# Editing a minibinder against a Yersinia lytic transglycosylase domain-containing protein

Target sequence: MPEIILEAIIINESGGKPDARNINKNGSHDYGLMQINTINIDPLKSQGIIKNKQALMQPCTNIEAGAYLLSQKFKKHGYSWRAVGAYHSETAHYRDKYASKIMKIVNSGPDFAQRNASLLRSTPTY

Starting binder: QTLMELAMKMMKEIMKKLKTKKQRDQFMKQAQKESDKAYEESDDDEDDEEFNRKILEIYRSVAAKILGKKAVKEIEKKILQ

Structure prediction before any mutation:
């Protein structure tokens, strides 16, 4: 699992705040660094990743849970931006919009300058 | 039907009756504030269903303040069908 994708999701979802909590308009709640939704609590308990919802406020546990959920999307959709979008929604419109947001964060991240400097050194052009 | 499923059904019906963006924003802001307080007051051992009962009560109470008790009674009747 590329850490840069997880970091971009964390930035987009919570801004890095491990105690983030949000209510969605459908009445469900999102918890922690990766804003894990209420509907995932029972599946995550069944997988032994969390014991209860309070565990999602622990940074390492939240990231483990989010990485697991994202890995399920990679299994379903392939190693693709579609899978990243599906972390947020399986509905094509919302899925694709979310993937674009994460892609923008990845492209503007701290590794951008290093990646470009490497390209400039290896393939200098006029 | 779980308490969280019931709370989500209640939210759907509340959103149908909140006719303006201002009312919907007012509801969501207050519901978020009270839910954060309920979470902060819970201990590490609180059963998730006990917390979900608190969430259901928060949605009902905040909706009553904005829409009135009659509207909330209609919502409750509909979601319990």
């Amino acid at each position: 699992m590329p850490e840069i994708i997880l970091e971009a999701i964390i930035i987009n979802e919570s801004g890095g705040k491990p105690d983030a909590r949000n209510i969605n308009k459908n009445g469900s709640h999102d918890y922690g660094l990766m804003q894990i939704n209420t509907i995932n609590i029972d599946p995550l308990k069944s997988q032994g990743i969390i014991k209860n919802k309070q565990a999602l406020m622990q940074p390492c546990t939240n990231i483990e849970a989010g990485a697991y959920l994202l890995s399920q999307k990679f299994k379903k959709h392939g190693y693709s931006w579609r899978a990243v979008g599906a972390y947020h929604s399986e509905t094509a419109h919302y899925r694709d919009k979310y993937a674009s947001k994460i892609m923008k964060i990845v492209n503007s991240g701290p590794d951008f300058a290093q990646r470009n400097a490497s390209l400039l050194r290896s393939t200098p052009t006029y | 039907q779980t308490l969280m499923e019931l709370a989500m059904k209640m939210m759907k019906e509340i959103m149908k009756k909140l006719k303006t963006k201002k009312q919907r924003d007012q509801f969501m802001k207050q519901a978020q504030k009270e839910s954060d307080k309920a979470y902060e007051e819970s201990d590490d051992d609180e059963d998730d269903e006990e917390f979900n009962r608190k969430i259901l009560e928060i949605y009902r109470s905040v909706a009553a303040k904005i829409l009135g008790k009659k509207a909330v009674k209609e919502i409750e009747k509909k979601i319990l069908q």

All structures and outcomes here are computed predictions, not measurements, and real binding may differ.

## Round 1: Ala31Gly

Ala31, in the binder's second helix, only grazes target Ile23. With glycine there, the design is a far poorer predicted binder and has no reliable placement on the target. Glycine probably destabilizes the helix, costing more than so light a contact would suggest.

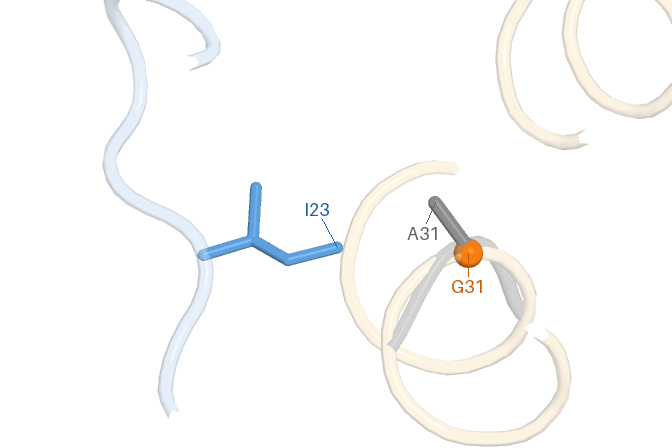
Ala31Gly overlaid on the parent's pose near target Ile23, with the old side chain gray, the new residue orange and the target blue. Dashes in these pictures mark polar contacts in a single prediction; a bond that most other predictions lack is treated as absent in the text.

## Round 2: Met11Gln

In the first helix, binder Met11 rests against the target's Asn26 and Gly27. Predicted affinity falls sharply with glutamine, and the binding geometry becomes uncertain. The side chains are similar in length, so the likely fault is a polar amide where a nonpolar group fits.

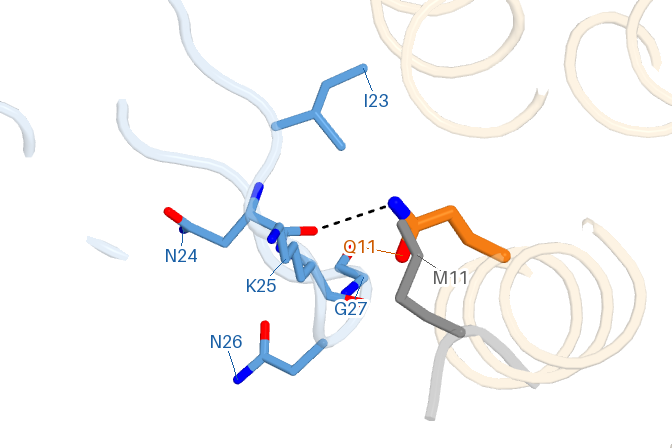
Met11Gln beside target residues Ile23 through Gly27.

## Round 3: Tyr59Leu

Tyr59, in the binder's third helix, lies against target Ile23 and Gly27 and hydrogen-bonds to His29 and the Gly27 backbone. Leucine underperforms badly in silico. No convincing complex emerges, plausibly because leucine has neither the ring's reach nor its hydroxyl.

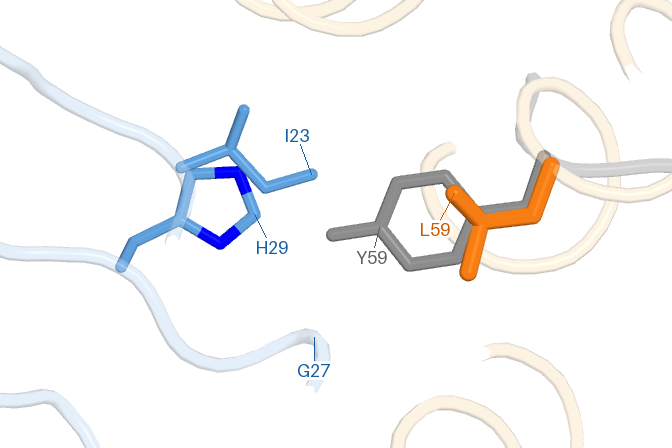
Tyr59Leu with target Ile23, Gly27 and His29.

## Round 4: Glu40Asp

Binder Glu40, in the second helix, forms a salt bridge with target Arg21. Shortening it to aspartate is predicted to strengthen binding, and the edit enters the parent sequence. The salt bridge persists, so the contacts do not explain the gain, though a shorter side chain may lose less freedom on pairing.

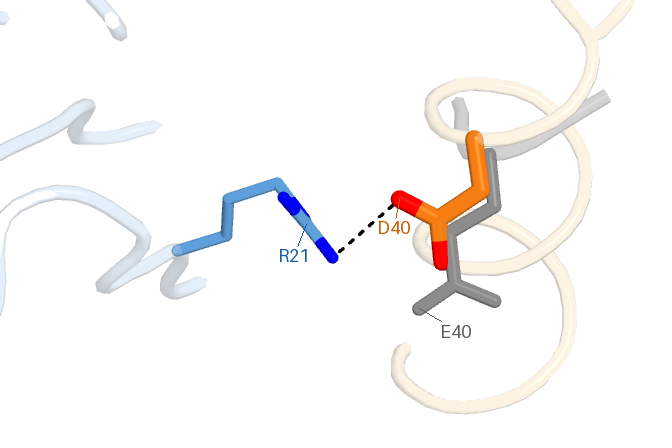
Glu40Asp next to target Arg21.

## Round 5: Phe51Leu

From the third helix, binder Phe51 leans on target Lys53. The leucine variant comes out far behind in the prediction and cannot be placed with confidence. A broad aromatic face may support the lysine's hydrocarbon stem, or the binder's own core, better than leucine can.

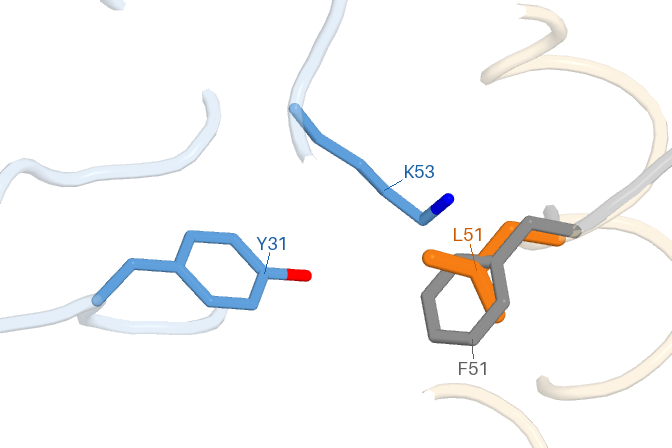
Phe51Leu overlaid on the parent's pose, with target Tyr31 and Lys53.

## Round 6: Ser35Asp

Ser35, in the binder's second helix, lightly brushes target Ile23 and His29. Aspartate here is predicted to weaken binding greatly.

Yet Asp35 forms a salt bridge with target Arg21, presses on Ile23 and hydrogen-bonds to His29. Elsewhere, binder Gln32 stops packing against target Ile23, and binder Tyr39 loses target Tyr31 and Lys53. The new bonds probably cannot repay the disturbed packing and the cost of partly burying a charge.

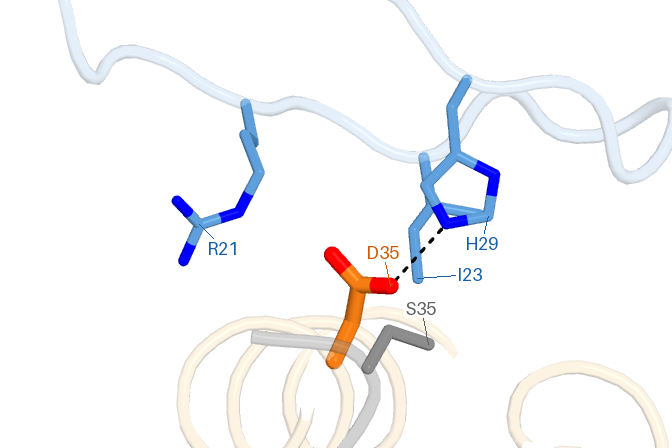
Ser35Asp among target Arg21, Ile23 and His29.

## Round 7: Met11Trp

Tryptophan replaces binder Met11, the first-helix contact with target Asn26 and Gly27. The result is a poorer predicted binder than the parent sequence.

The indole keeps both contacts, reaches target Ile23 and Lys25, and hydrogen-bonds to the Lys25 backbone. However, binder Met8 loses target Gly27, and binder Met28 loses target Ile23. A largely nonpolar ring seems more acceptable than glutamine, but its bulk may displace its neighbors.

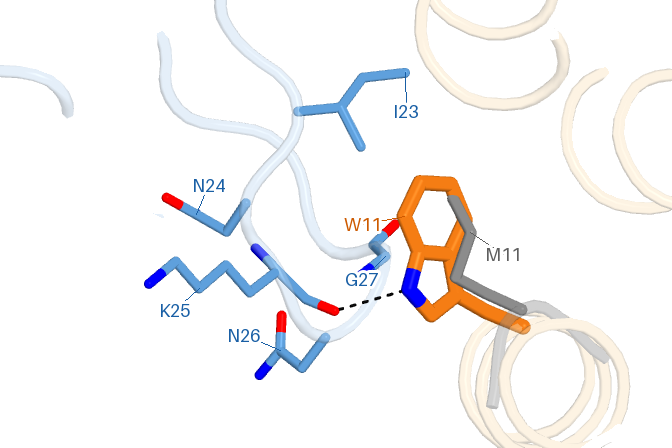
Met11Trp alongside the target stretch from Ile23 to Gly27.

## Round 8: Tyr59Arg

Binder Tyr59, which engages target Ile23, Gly27 and His29, becomes arginine. Predicted affinity falls, though less than with leucine.

Arg59 keeps the hydrogen bonds to the target's Gly27 backbone and His29 but loses Ile23. Binder Asp48 and Ile55, on the same helix, also lose packing. Together, the two variants suggest that tyrosine's hydrogen bonding and its ring both contribute.

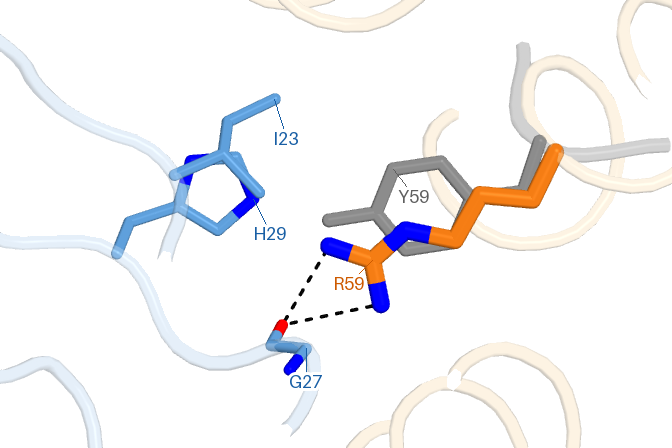
Tyr59Arg with target Ile23, Gly27 and His29.

## Round 9: Ala31Val

Valine enlarges binder Ala31, which sits just within reach of target Ile23. Predicted binding is about the same, and the parent sequence keeps alanine. Val31 still only skims Ile23, while binder Met15 gains contact with target Lys25. There appears to be room for a little more bulk, but no reward for it.

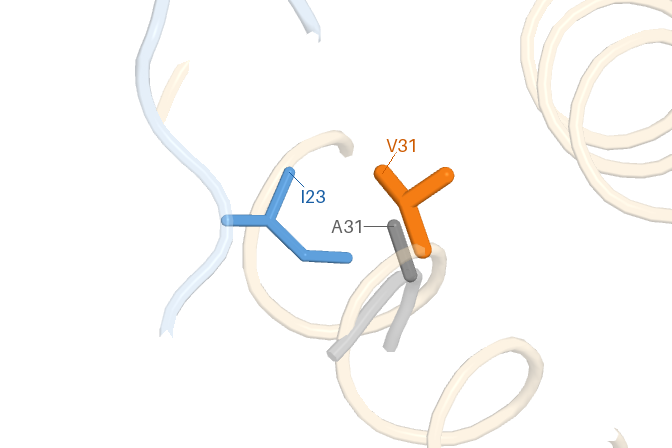
Ala31Val near target Ile23.

## Round 10: Asp44Asn

Asp44, in the loop between the binder's second and third helices, makes a backbone hydrogen bond to target Asn52. Asparagine finishes roughly level in the prediction and is not adopted. The bond remains, presumably because it does not depend on the side chain's charge.

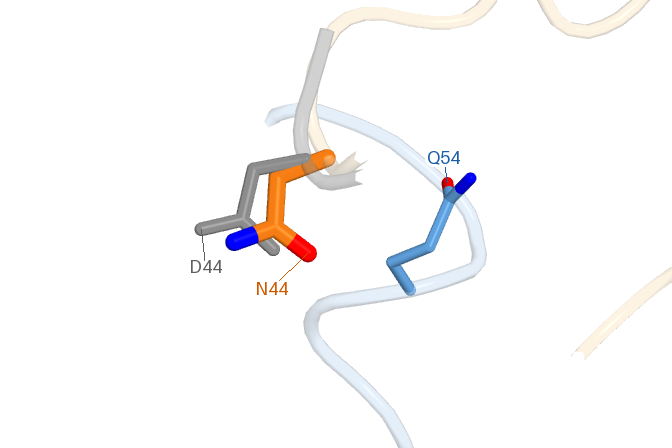
Asp44Asn shown with target Gln54.

## Round 11: Ala31Phe

Phenylalanine now takes the place of binder Ala31, at the fringe of target Ile23. This variant heavily underperforms in silico, with no dependable bound arrangement. Since valine is tolerated, the ring likely exceeds the space available.

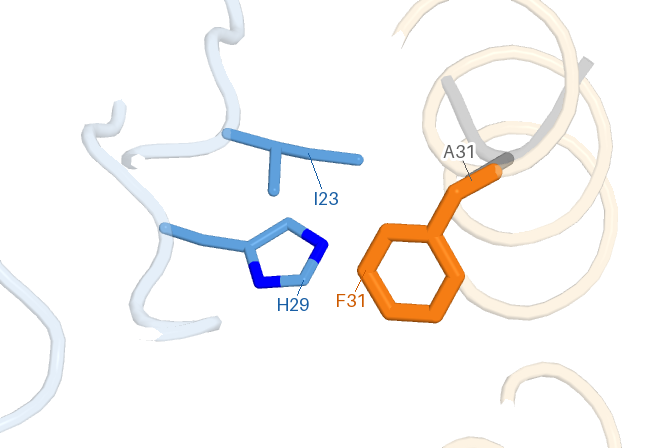
Ala31Phe near target Ile23 and His29.

## Round 12: Ile55Tyr

Binder Ile55, in the third helix, sits against target His29. Tyrosine makes the design a much poorer predicted binder. The new ring retains His29 and adds a hydrogen bond to target Tyr31, but binder Tyr39 loses target Lys53 as nearby contacts rearrange. Crowding is a possible cause, although the contacts alone do not account for so large a drop.

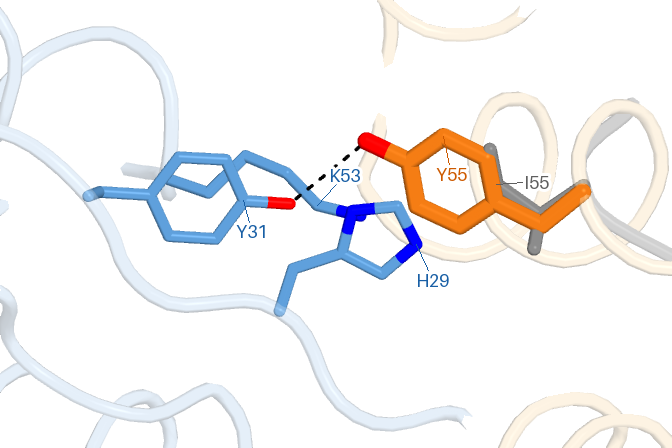
Ile55Tyr with target His29, Tyr31 and Lys53.

## Round 13: Tyr39Phe

Tyr39, in the binder's second helix, nestles among target Arg21, Tyr31, Lys53, Gln54 and Met57. Phenylalanine comes out ahead in the prediction and joins Asp40 in the parent sequence.

The ring keeps all these partners except Arg21. Binder Asp36 trades its salt bridge with that arginine for a backbone hydrogen bond, binder Asp44 and Asp48 lose target Asn52, and Asp48 now lies near target Asp42. The old hydroxyl had no evident hydrogen bond to the target, so removing it may spare the cost of burying an unpaired polar group.

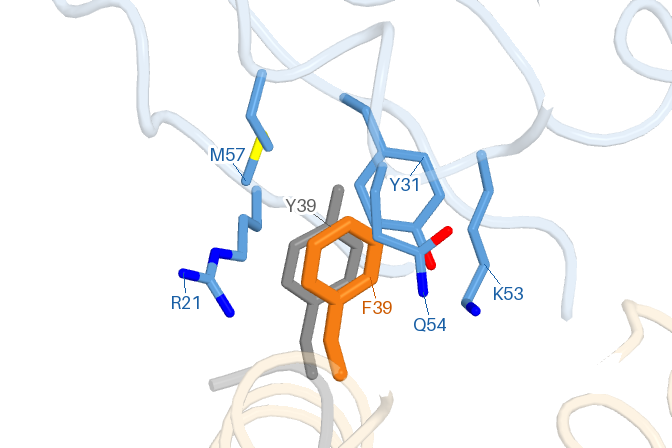
Tyr39Phe among target Arg21, Tyr31, Lys53, Gln54 and Met57.

## Round 14: Met15Arg

Binder Met15, in the first helix, makes only glancing contact with target Lys25. With arginine, predicted affinity falls steeply. Arg15 lies against the lysine, and repulsion between their positive charges is the likely reason.

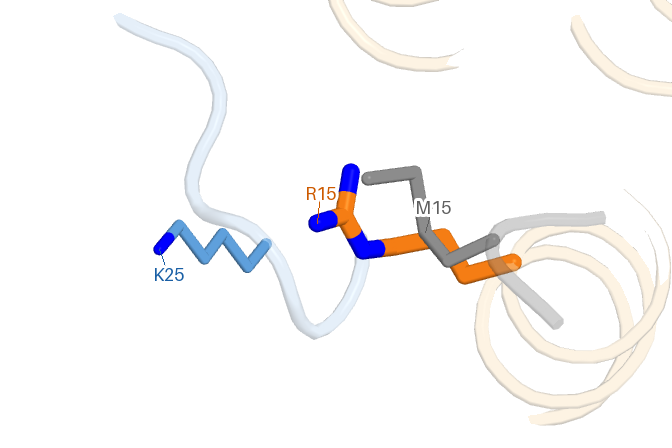
Met15Arg beside target Lys25.

## Round 15: Met15Ala

The same binder methionine, at the edge of target Lys25, is trimmed to alanine. Predicted affinity hardly moves, so Met15 stays.

Ala15 has no consistent target contact. Among other shifts, binder Met4 loses target Thr38 and Ile39, while binder Asp36 regains its salt bridge with target Arg21. Methionine seems dispensable here, which supports blaming the previous result on arginine's charge.

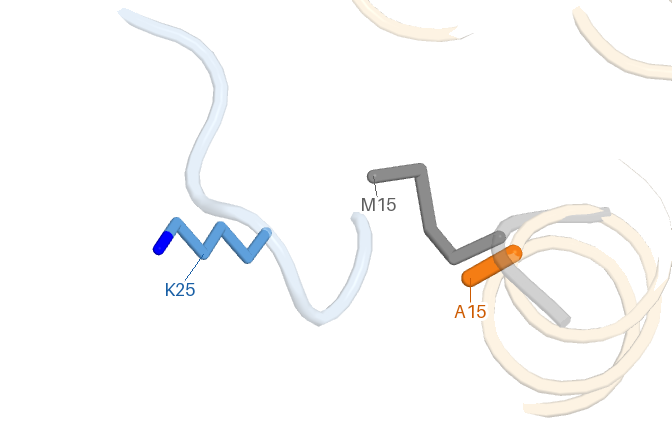
Met15Ala beside target Lys25.

## Round 16: Asp48Met

Asp48, in the binder's third helix, forms a salt bridge with target Lys45 and lies close to the like-charged target Asp42. The methionine variant outperforms the parent sequence in silico and replaces it.

Met48 settles against target Thr38, Ile41, Asp42 and Lys53. In the adjoining binder loop, Ser42 and Asp44 gain backbone hydrogen bonds to target Gln54 and Asn52, respectively, and binder Glu46 pairs with target Lys53. Added packing and relief of repulsion probably outweigh the lost salt bridge.

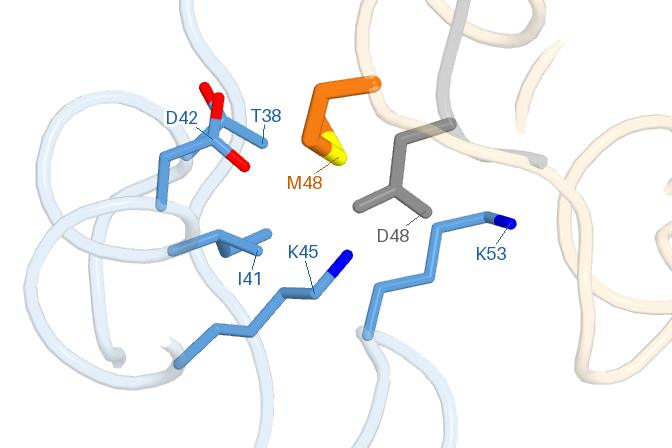
Asp48Met with target Thr38, Ile41, Asp42, Lys45 and Lys53.

## The design with Tyr39Phe, Glu40Asp and Asp48Met

The best design overall carries these three edits. It is a far better predicted binder than the start, with a confidently modelled interface.

Final sequence: QTLMELAMKMMKEIMKKLKTKKQRDQFMKQAQKESDKAFDESDDDEDMEEFNRKILEIYRSVAAKILGKKAVKEIEKKILQ

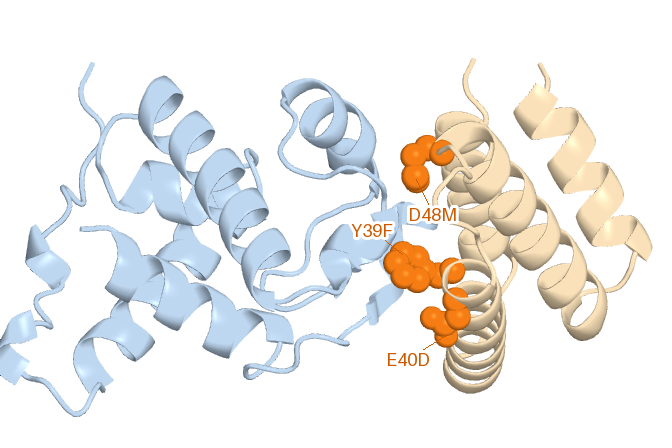
The final complex, with the target pale blue, the binder pale orange and the side chains from Tyr39Phe, Glu40Asp and Asp48Met as orange spheres.

## What this target wants from a binder

Along the target's Ile23 to His29 stretch, the predictions favor a slim, nonpolar methionine at binder position 11 and a tyrosine at 59, which supplies both packing and hydrogen bonds. Around target Lys53, they favor hydrophobic binder side chains: phenylalanine at 39 and 51, and methionine at 48. Opposite target Arg21, they prefer a short acid at binder position 40.

The binder tolerates alanine at 15, valine at 31 and asparagine at 44. The predictions disfavor glycine or phenylalanine at 31, aspartate at 35, bulky rings at 11 and 55, and like charges facing target Lys25 or Asp42. Extra contacts do not ensure better predicted binding, especially when they cost neighboring residues their packing.